Client: The target is a co-chaperone DjlA N-terminal domain-containing protein from Bacteroidales.

Target sequence: MITFTEQEKAVIMLGTASITEADGYGQEPTPEEMKFVQFVQRAIKPTQTAYQLFQNYFHNPVSAYSQIKNISIAKKRMIKTFFVYMCTCDGPINEGEQQALDLLDTLCDFPYMSMGEIENEYKMFFGL

Starting nanobody, numbered sequentially rather than by an antibody scheme: QVQLVESGGGLVQAGGSLRLSCVVSGSNLEFSRTGWYRQAPGKQRELVAAILMAGRTKYVDSVKGRFTISKDNAKKTVYLQMNSLKPEDTADYFCNLLDYSDFYQLVWGQGTQVTVSS

Predicted starting complex, target first:
């Protein structure tokens, strides 16, 4: 079972917030997006430390993403899965979301993953 | 409970100004996305302006240069300064808040009416 450090949890929270803002503005967050982020937060169980780290990075999130460049490939695959699944949970990935995912790929140094791998990783983490 | 209360709407002549306020209680405004939306009769609600992560602001094209969104974290208040008002700005104006640090709770205010007469 993959468990995350409080730093990694804060990065996950920042990444999902960044993706929420990439959905294009003029749109409310969808119920599916909100449910998915809530699901991830309940699963990773951030403590007050993760919330404090999230707050410290909130005004400069790029610096947070560098903190996970050197974590294990297994953790990187799972974090990327959360970000990609968030974009697909309510329909096709739009241009703003794709740009956000591409940037996160670079900043976090994520491995390549096919959509089939994303789905399998998602099911493994949530015991589906 | 998170509550949002808008104020500052009313009747104003074209070319005039209004300042809308949205007082937030029960939430952490600093670490949230917040914005102003409007809905004219018979139309869908549309974004007017937002304050995003890292203090970035976004505006719909029709209000750029005329409207300014701001917030005061100490007073837990979000503002919309509306200048050079036009009849097409007539709508119900709503604020909302999405708290990134509290399970992504999205909360809406009840709205304040703005009417711009020619």
């Amino acid at each position: 079972m993959i468990t995350f450090t409080e730093q990694e949890k804060a990065v996950i929270m920042l990444g999902t917030a960044s993706i929420t803002e990439a959905d294009g503005y003029g749109q409310e967050p969808t119920p599916e997006e909100m449910k998915f982020v809530q699901f991830v937060q309940r699963a990773i169980k951030p403590t007050q430390t993760a919330y404090q780290l999230f707050q410290n990075y909130f005004h400069n999130p790029v610096s947070a993403y560098s903190q996970i460049k050197n974590i294990s490939i297994a953790k990187k695959r799972m974090i990327k899965t959360f970000f990609v699944y968030m974009c697909t949970c309510d329909g096709p990935i739009n241009e703003g979301e794709q740009q956000a995912l591409d940037l996160l790929d670079t900043l976090c140094d994520f491995p390549y993953m096919s959509m089939g791998e994303i789905e399998n990783e998602y099911k493994m983490f949530f015991g589906l | 409970q998170v509550q949002l209360v808008e104020s500052g709407g009313g009747l104003v002549q074209a070319g005039g100004s209004l300042r809308l306020s949205c007082v937030v209680s029960g939430s952490n405004l600093e670490f949230s996305r917040t914005g102003w939306y409007r809905q004219a009769p018979g139309k869908q609600r549309e974004l007017v302006a937002a304050i995003l992560m890292a203090g970035r602001t976004k505006y719909v094209d029709s209000v750029k240069g005329r409207f300014t969104i701001s917030k005061d974290n100490a007073k837990k208040t979000v503002y919309l300064q509306m200048n050079s008002l036009k009849p097409e700005d007539t709508a119900d104006y709503f604020c909302n808040l999405l708290d990134y640090s509290d399970f992504y709770q999205l909360v809406w205010g009840q709205g304040t009416q703005v009417t711009v007469s020619s």

Consultant: Every structure, and every gain, loss or lack of change, is computed rather than measured.

Client: The first round is p.Ser32Thr in CDR1, where the serine only grazes target Phe58. What happens?

Consultant: Predicted affinity rises, and this design becomes the incumbent. Threonine also just grazes Phe58, so its own contacts don't explain the gain. Elsewhere, binder Arg33 and Tyr37 engage target Glu28, while a few other contacts lapse.

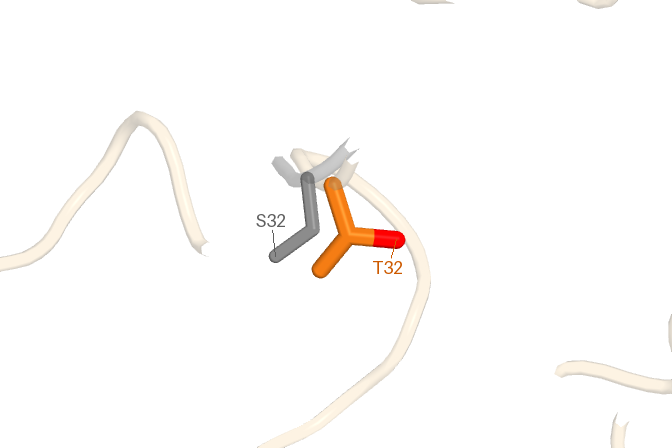
Close-up of p.Ser32Thr, with the old side chain gray and the new one orange; target residues, blue in these views, are too distant to appear here. In every panel, a dashed line is a polar contact in that particular model; the description keeps to bonds found in a majority of the models.

Client: What about p.Lys58Asn/p.Ser101Asn/p.Tyr104Phe? In CDR2, Lys58 rests on target Tyr25 and Gly26. In CDR3, Ser101 touches target Phe54, while Tyr104 lies against target Met34 and Val37 and hydrogen-bonds with Thr16, Thr20 and Gln38.

Consultant: The combination is expected to enhance affinity, and all three are carried forward. Asn58 hydrogen-bonds to the backbone of target Tyr25, and Asn101 to target Gln55. Phe104 keeps the backbone bond to Gln38 and settles against target Met13, Thr16, Ala17, Val37 and Gln41. That partly hydrophobic patch may suit a ring without a hydroxyl, but this round cannot apportion the credit.

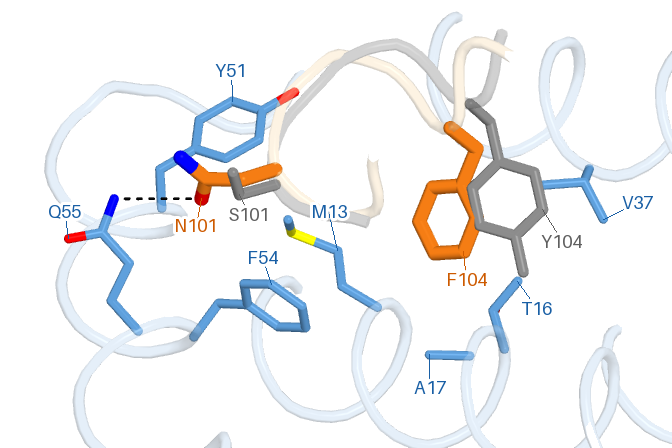
Close-up of p.Ser101Asn/p.Tyr104Phe with target Met13, Thr16, Ala17, Val37, Tyr51, Phe54 and Gln55.

Client: How does p.Met53Ile fare? This CDR2 methionine contacts target Ala17, Glu21 and Phe58, and its backbone hydrogen-bonds to Glu21.

Consultant: Predicted affinity decreases, so Met53 stays. Isoleucine keeps the same partners and the bond, leaving no obvious cause. Perhaps a flexible, unbranched chain fits between these helical residues more comfortably than one branched near the backbone.

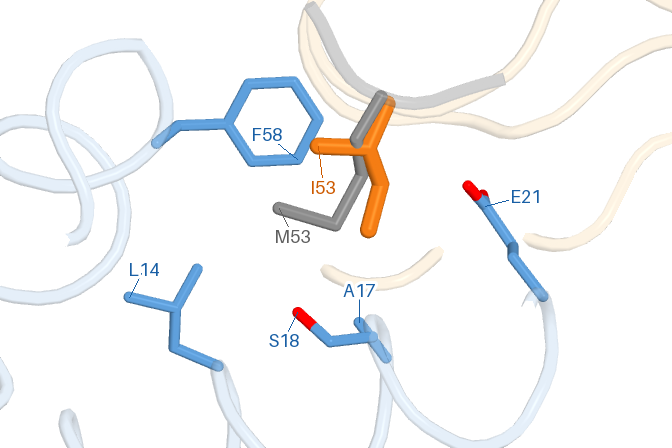
Close-up of p.Met53Ile with target Leu14, Ala17, Ser18, Glu21 and Phe58.

Client: In CDR1, Phe31 lies against target Gln55 and Phe58. What does p.Phe31Leu do?

Consultant: It is predicted to be severely damaging and is dropped. Leucine reaches both residues and target Phe54 too, but binder Tyr100 loses target Phe58, and binder Asn101 loses its bond to Gln55. A flat ring probably fits this aromatic surface better and supports the neighboring contacts.

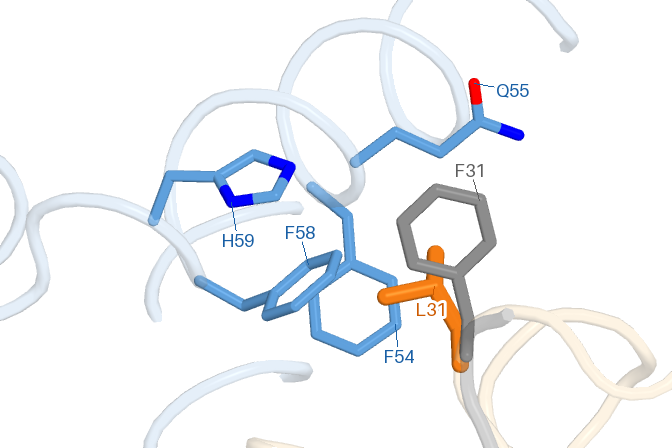
Close-up of p.Phe31Leu with target Phe54, Gln55, Phe58 and His59.

Client: And p.Phe31Val, replacing that same ring beside target Gln55 and Phe58?

Consultant: Predicted affinity falls, and the incumbent keeps Phe31. Valine touches target Phe54, Gln55 and Phe58, and binder Asn101 again loses its bond. Hydrophobicity alone seems insufficient here, though the contacts don't show why valine costs less than leucine.

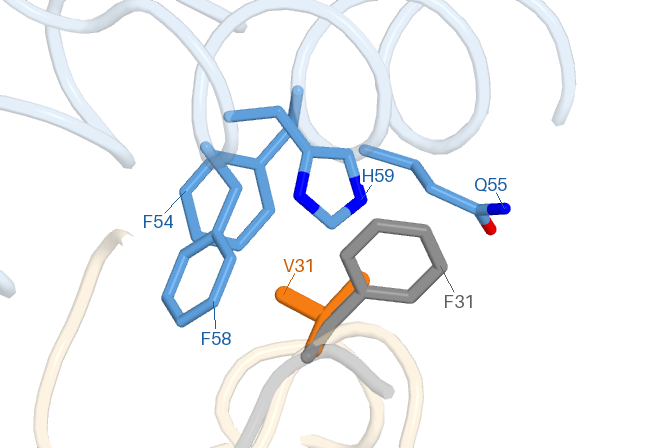
Close-up of p.Phe31Val with target Phe54, Gln55, Phe58 and His59.

Client: Next is p.Asn101Gly. The asparagine sits against target Gln55 and hydrogen-bonds to it.

Consultant: This is expected to reduce affinity sharply, so Asn101 remains. Glycine only skims target Met13, Gln41, Tyr51 and Phe54, and binder Phe104 loses its contact with Met13. Removing the side chain likely both sacrifices contact and loosens CDR3.

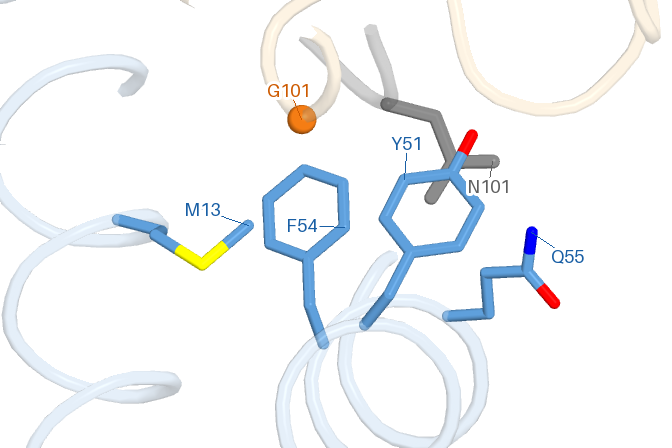
Close-up of p.Asn101Gly with target Met13, Tyr51, Phe54 and Gln55.

Client: Its neighbor Asp102 hardly reaches target Tyr51. What comes of p.Asp102Trp?

Consultant: Predicted affinity decreases, and the aspartate is retained. Tryptophan finds no lasting partner, while binder Phe104 loses target Met13 and Thr16 and its backbone bond to Gln38. The added bulk may disturb the loop without giving anything back.

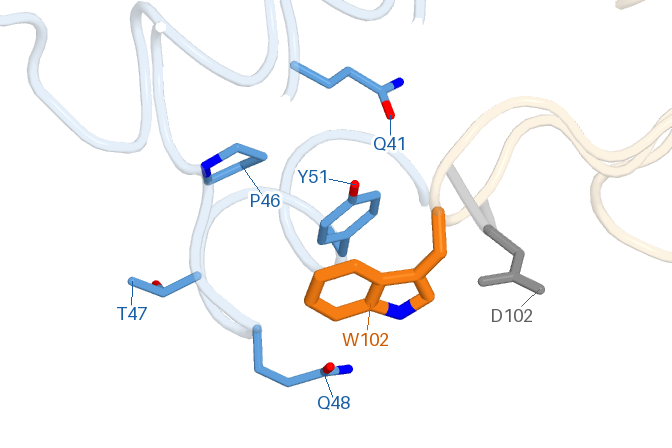
Close-up of p.Asp102Trp with target Gln41, Pro46, Thr47, Gln48 and Tyr51.

Client: What about p.Thr32Ala, where the threonine only brushes target Phe58?

Consultant: It is predicted to be tolerated, with no clear gain, so the incumbent keeps Thr32. Alanine brushes Phe58 in the same way. The hydroxyl appears dispensable, and why threonine outdoes serine remains unexplained.

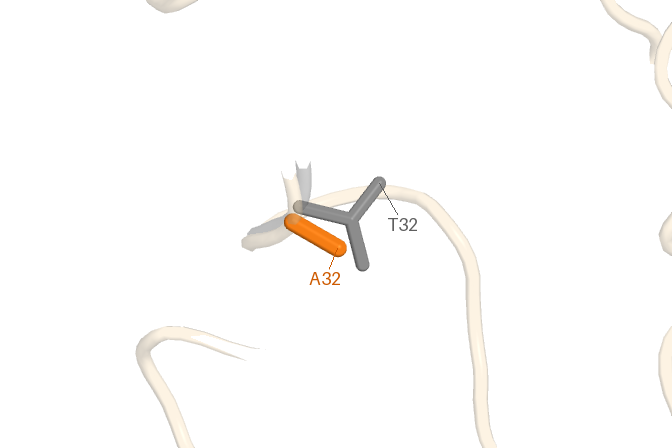
Close-up of p.Thr32Ala, with no target residue near enough to be drawn.

Client: Binder Phe104 covers target Met13, Thr16, Ala17, Val37 and Gln41, with a backbone bond to Gln38. How does p.Phe104Leu compare?

Consultant: Leucine is expected to reduce affinity and is not kept. The backbone bond survives, but the side-chain packing disappears. Leucine is presumably too short or the wrong shape to span the patch that the ring covers.

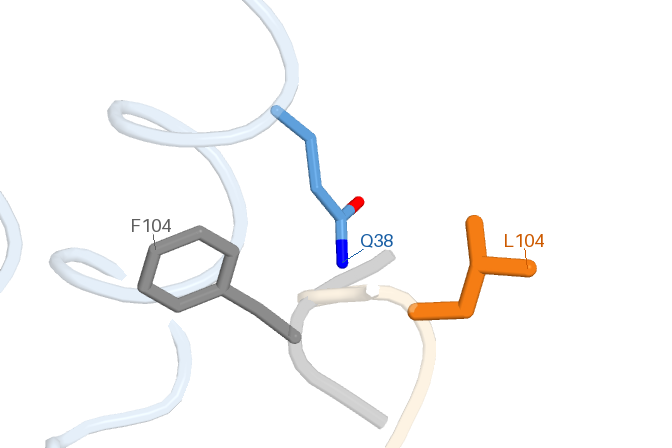
Close-up of p.Phe104Leu with target Gln38, the old binder laid onto the new pose.

Client: Then p.Asn58Pro. Binder Asn58 leans on target Tyr25 and hydrogen-bonds to its backbone.

Consultant: Predicted affinity is essentially unchanged, and Asn58 stays. Proline gives up the bond but still lies against Tyr25. Either that bond adds little, or proline's packing on the tyrosine makes up for it.

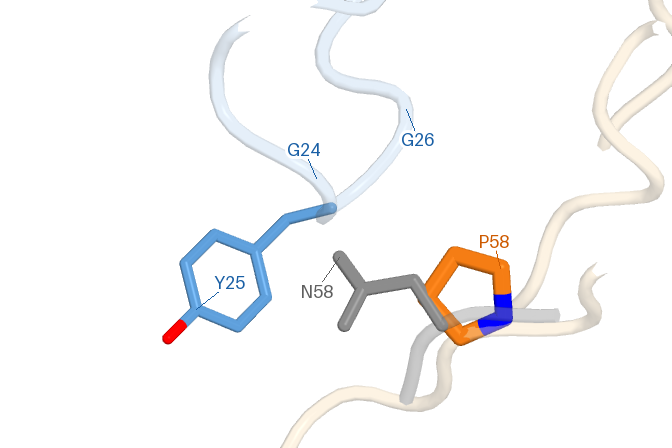
Close-up of p.Asn58Pro with target Gly24, Tyr25 and Gly26.

Client: Ala54 in CDR2 has no consistent contact with the target. What does p.Ala54Tyr bring?

Consultant: It is predicted to be advantageous, giving a new incumbent. Tyrosine packs against target Phe58 and hydrogen-bonds to its backbone, probably because it has the reach that alanine lacks. Other contacts shift too: binder Tyr37 regains hydrogen bonds to target Glu28, while binder Arg45 loses its salt bridge there.

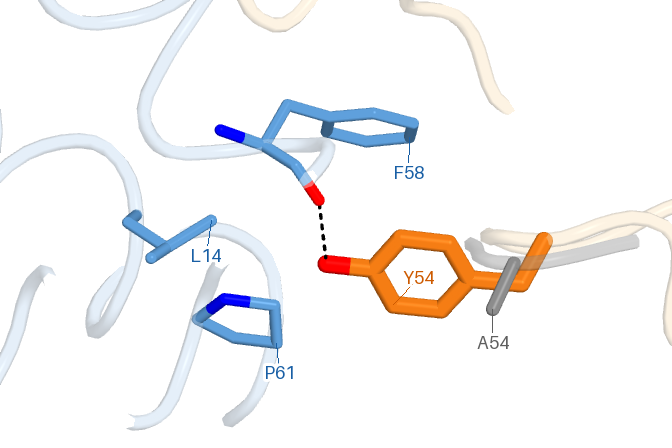
Close-up of p.Ala54Tyr with target Leu14, Phe58 and Pro61.

Client: In CDR3, Leu98 nestles against target Pro29 and Met34. What happens with p.Leu98Ser?

Consultant: Predicted affinity falls steeply, so the leucine stays. Serine loses Pro29 and scarcely reaches Met34. A small polar side chain likely leaves these two nonpolar residues poorly covered.

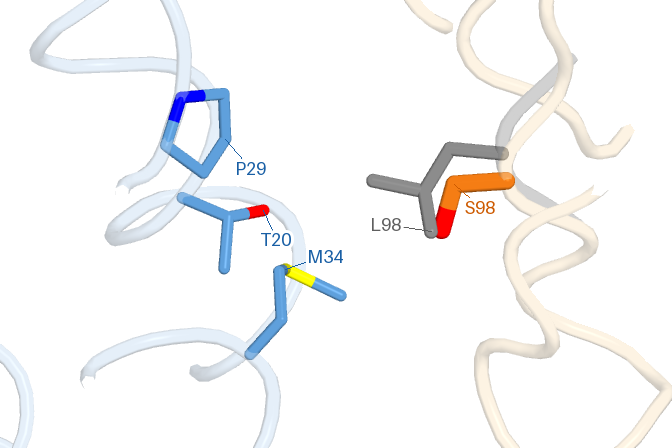
Close-up of p.Leu98Ser with target Thr20, Pro29 and Met34.

Client: And p.Leu98Ile, at the same contact with target Pro29 and Met34?

Consultant: Isoleucine is predicted to be tolerated, about level with the incumbent, which keeps Leu98. Both contacts persist. Taken with serine, this suggests that nonpolar bulk matters here more than exact branching.

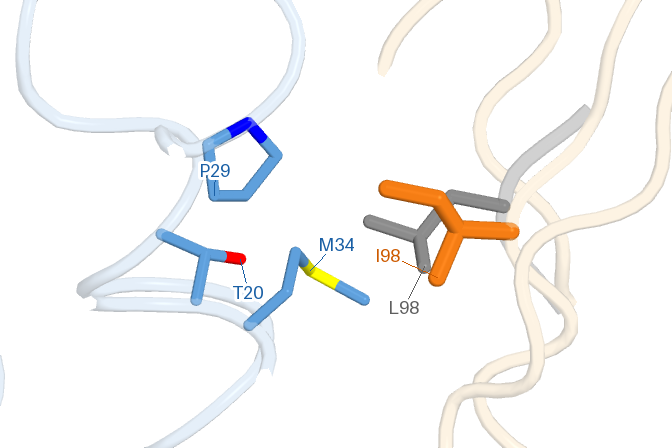
Close-up of p.Leu98Ile with target Thr20, Pro29 and Met34.

Client: What about p.Phe104Thr? The ring still spans the target patch from Met13 to Gln41, with its backbone bonded to Gln38.

Consultant: Predicted affinity decreases, and Phe104 is retained. Threonine makes only glancing contact with target Met34 and Gln38, and the backbone bond is gone. As with leucine, a smaller side chain seems unable to replace the ring.

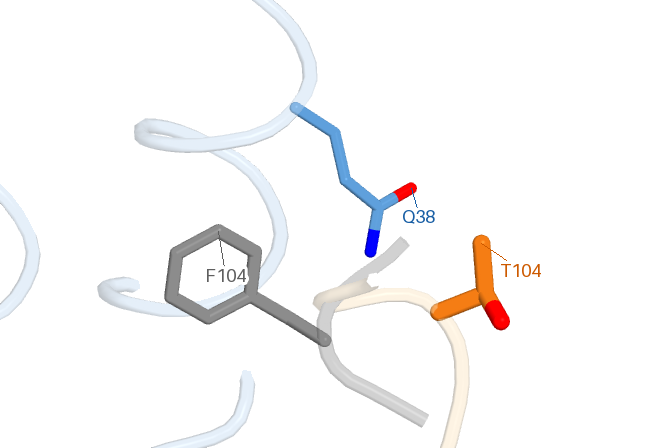
Close-up of p.Phe104Thr with target Gln38, the old binder laid onto the new pose.

Client: How does p.Asn101Ser fare? In this incumbent, the asparagine rests on target Phe54 and no longer bonds to Gln55.

Consultant: Restoring serine is expected to reduce affinity, so Asn101 stays. Serine also touches Phe54, so the contacts don't readily explain the loss. Tested alone, asparagine now outdoes both serine and glycine, perhaps by filling more space or steadying the loop. The Gln55 bond cannot be the whole reason.

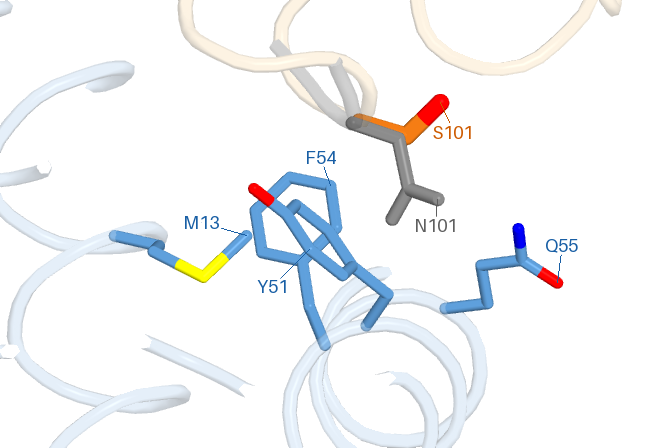
Close-up of p.Asn101Ser with target Met13, Tyr51, Phe54 and Gln55.

Client: With binder Tyr54 present, Phe31 contacts target Phe54, Gln55 and Phe58. What does p.Phe31Val do in this setting?

Consultant: It is predicted to be strongly damaging and is discarded. Valine keeps those partners, but binder Tyr54 loses its bond to the Phe58 backbone, and binder Leu98 and Tyr100 each lose a contact. Again, the ring seems to help hold the surrounding interface in place.

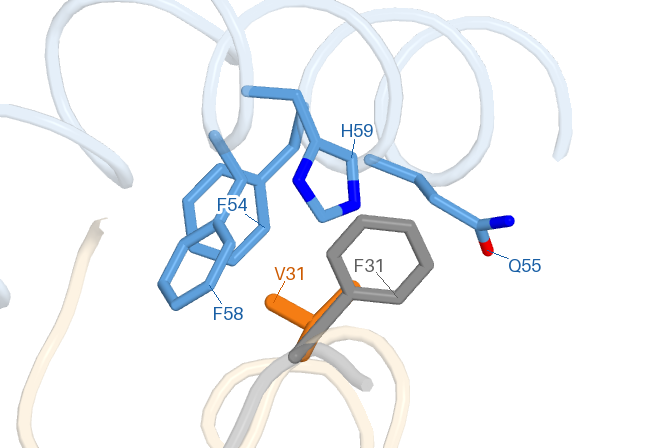
Close-up of p.Phe31Val in the Tyr54-containing binder, with target Phe54, Gln55, Phe58 and His59.

Client: Which design is best overall?

Consultant: The one carrying p.Ser32Thr/p.Ala54Tyr/p.Lys58Asn/p.Ser101Asn/p.Tyr104Phe. Its predicted affinity is far above that of the starting nanobody, and its interface is modelled with confidence.

Its sequence is: QVQLVESGGGLVQAGGSLRLSCVVSGSNLEFTRTGWYRQAPGKQRELVAAILMYGRTNYVDSVKGRFTISKDNAKKTVYLQMNSLKPEDTADYFCNLLDYNDFFQLVWGQGTQVTVSS

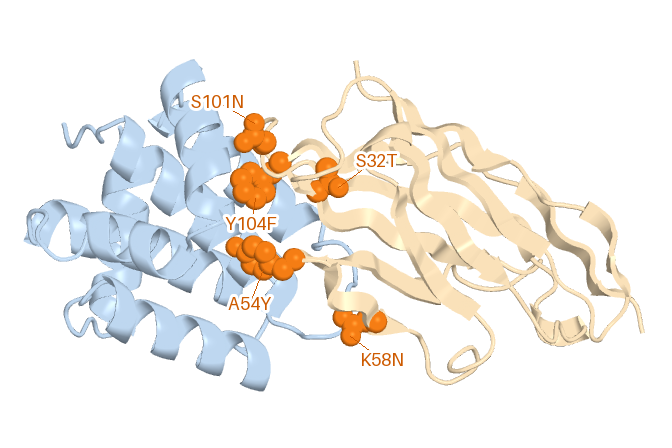
The whole final complex, with the target pale blue, the binder pale orange and the side chains that differ from the start as orange spheres.

Client: So what does this target want from a binder?

Consultant: The predictions favor aromatic rings against its helices: binder Phe31 on target Phe54, Gln55 and Phe58, binder Tyr54 on target Phe58, and binder Phe104 on the patch around target Met13, Ala17 and Val37. They also favor methionine over isoleucine at binder position 53, leucine or isoleucine at 98 to cover target Pro29 and Met34, and asparagine at 101.

Binder position 32 accepts threonine or alanine, and 58 asparagine or proline. The model also has hydrogen bonds from binder Glu30, Tyr37 and Tyr100 to target His59, Glu28 and Glu21 respectively, though no substitution tests them.

The predictions argue against trading the rings at 31 or 104 for smaller side chains, putting serine at 98, shrinking 101, or placing tryptophan at 102, where it finds nothing to hold.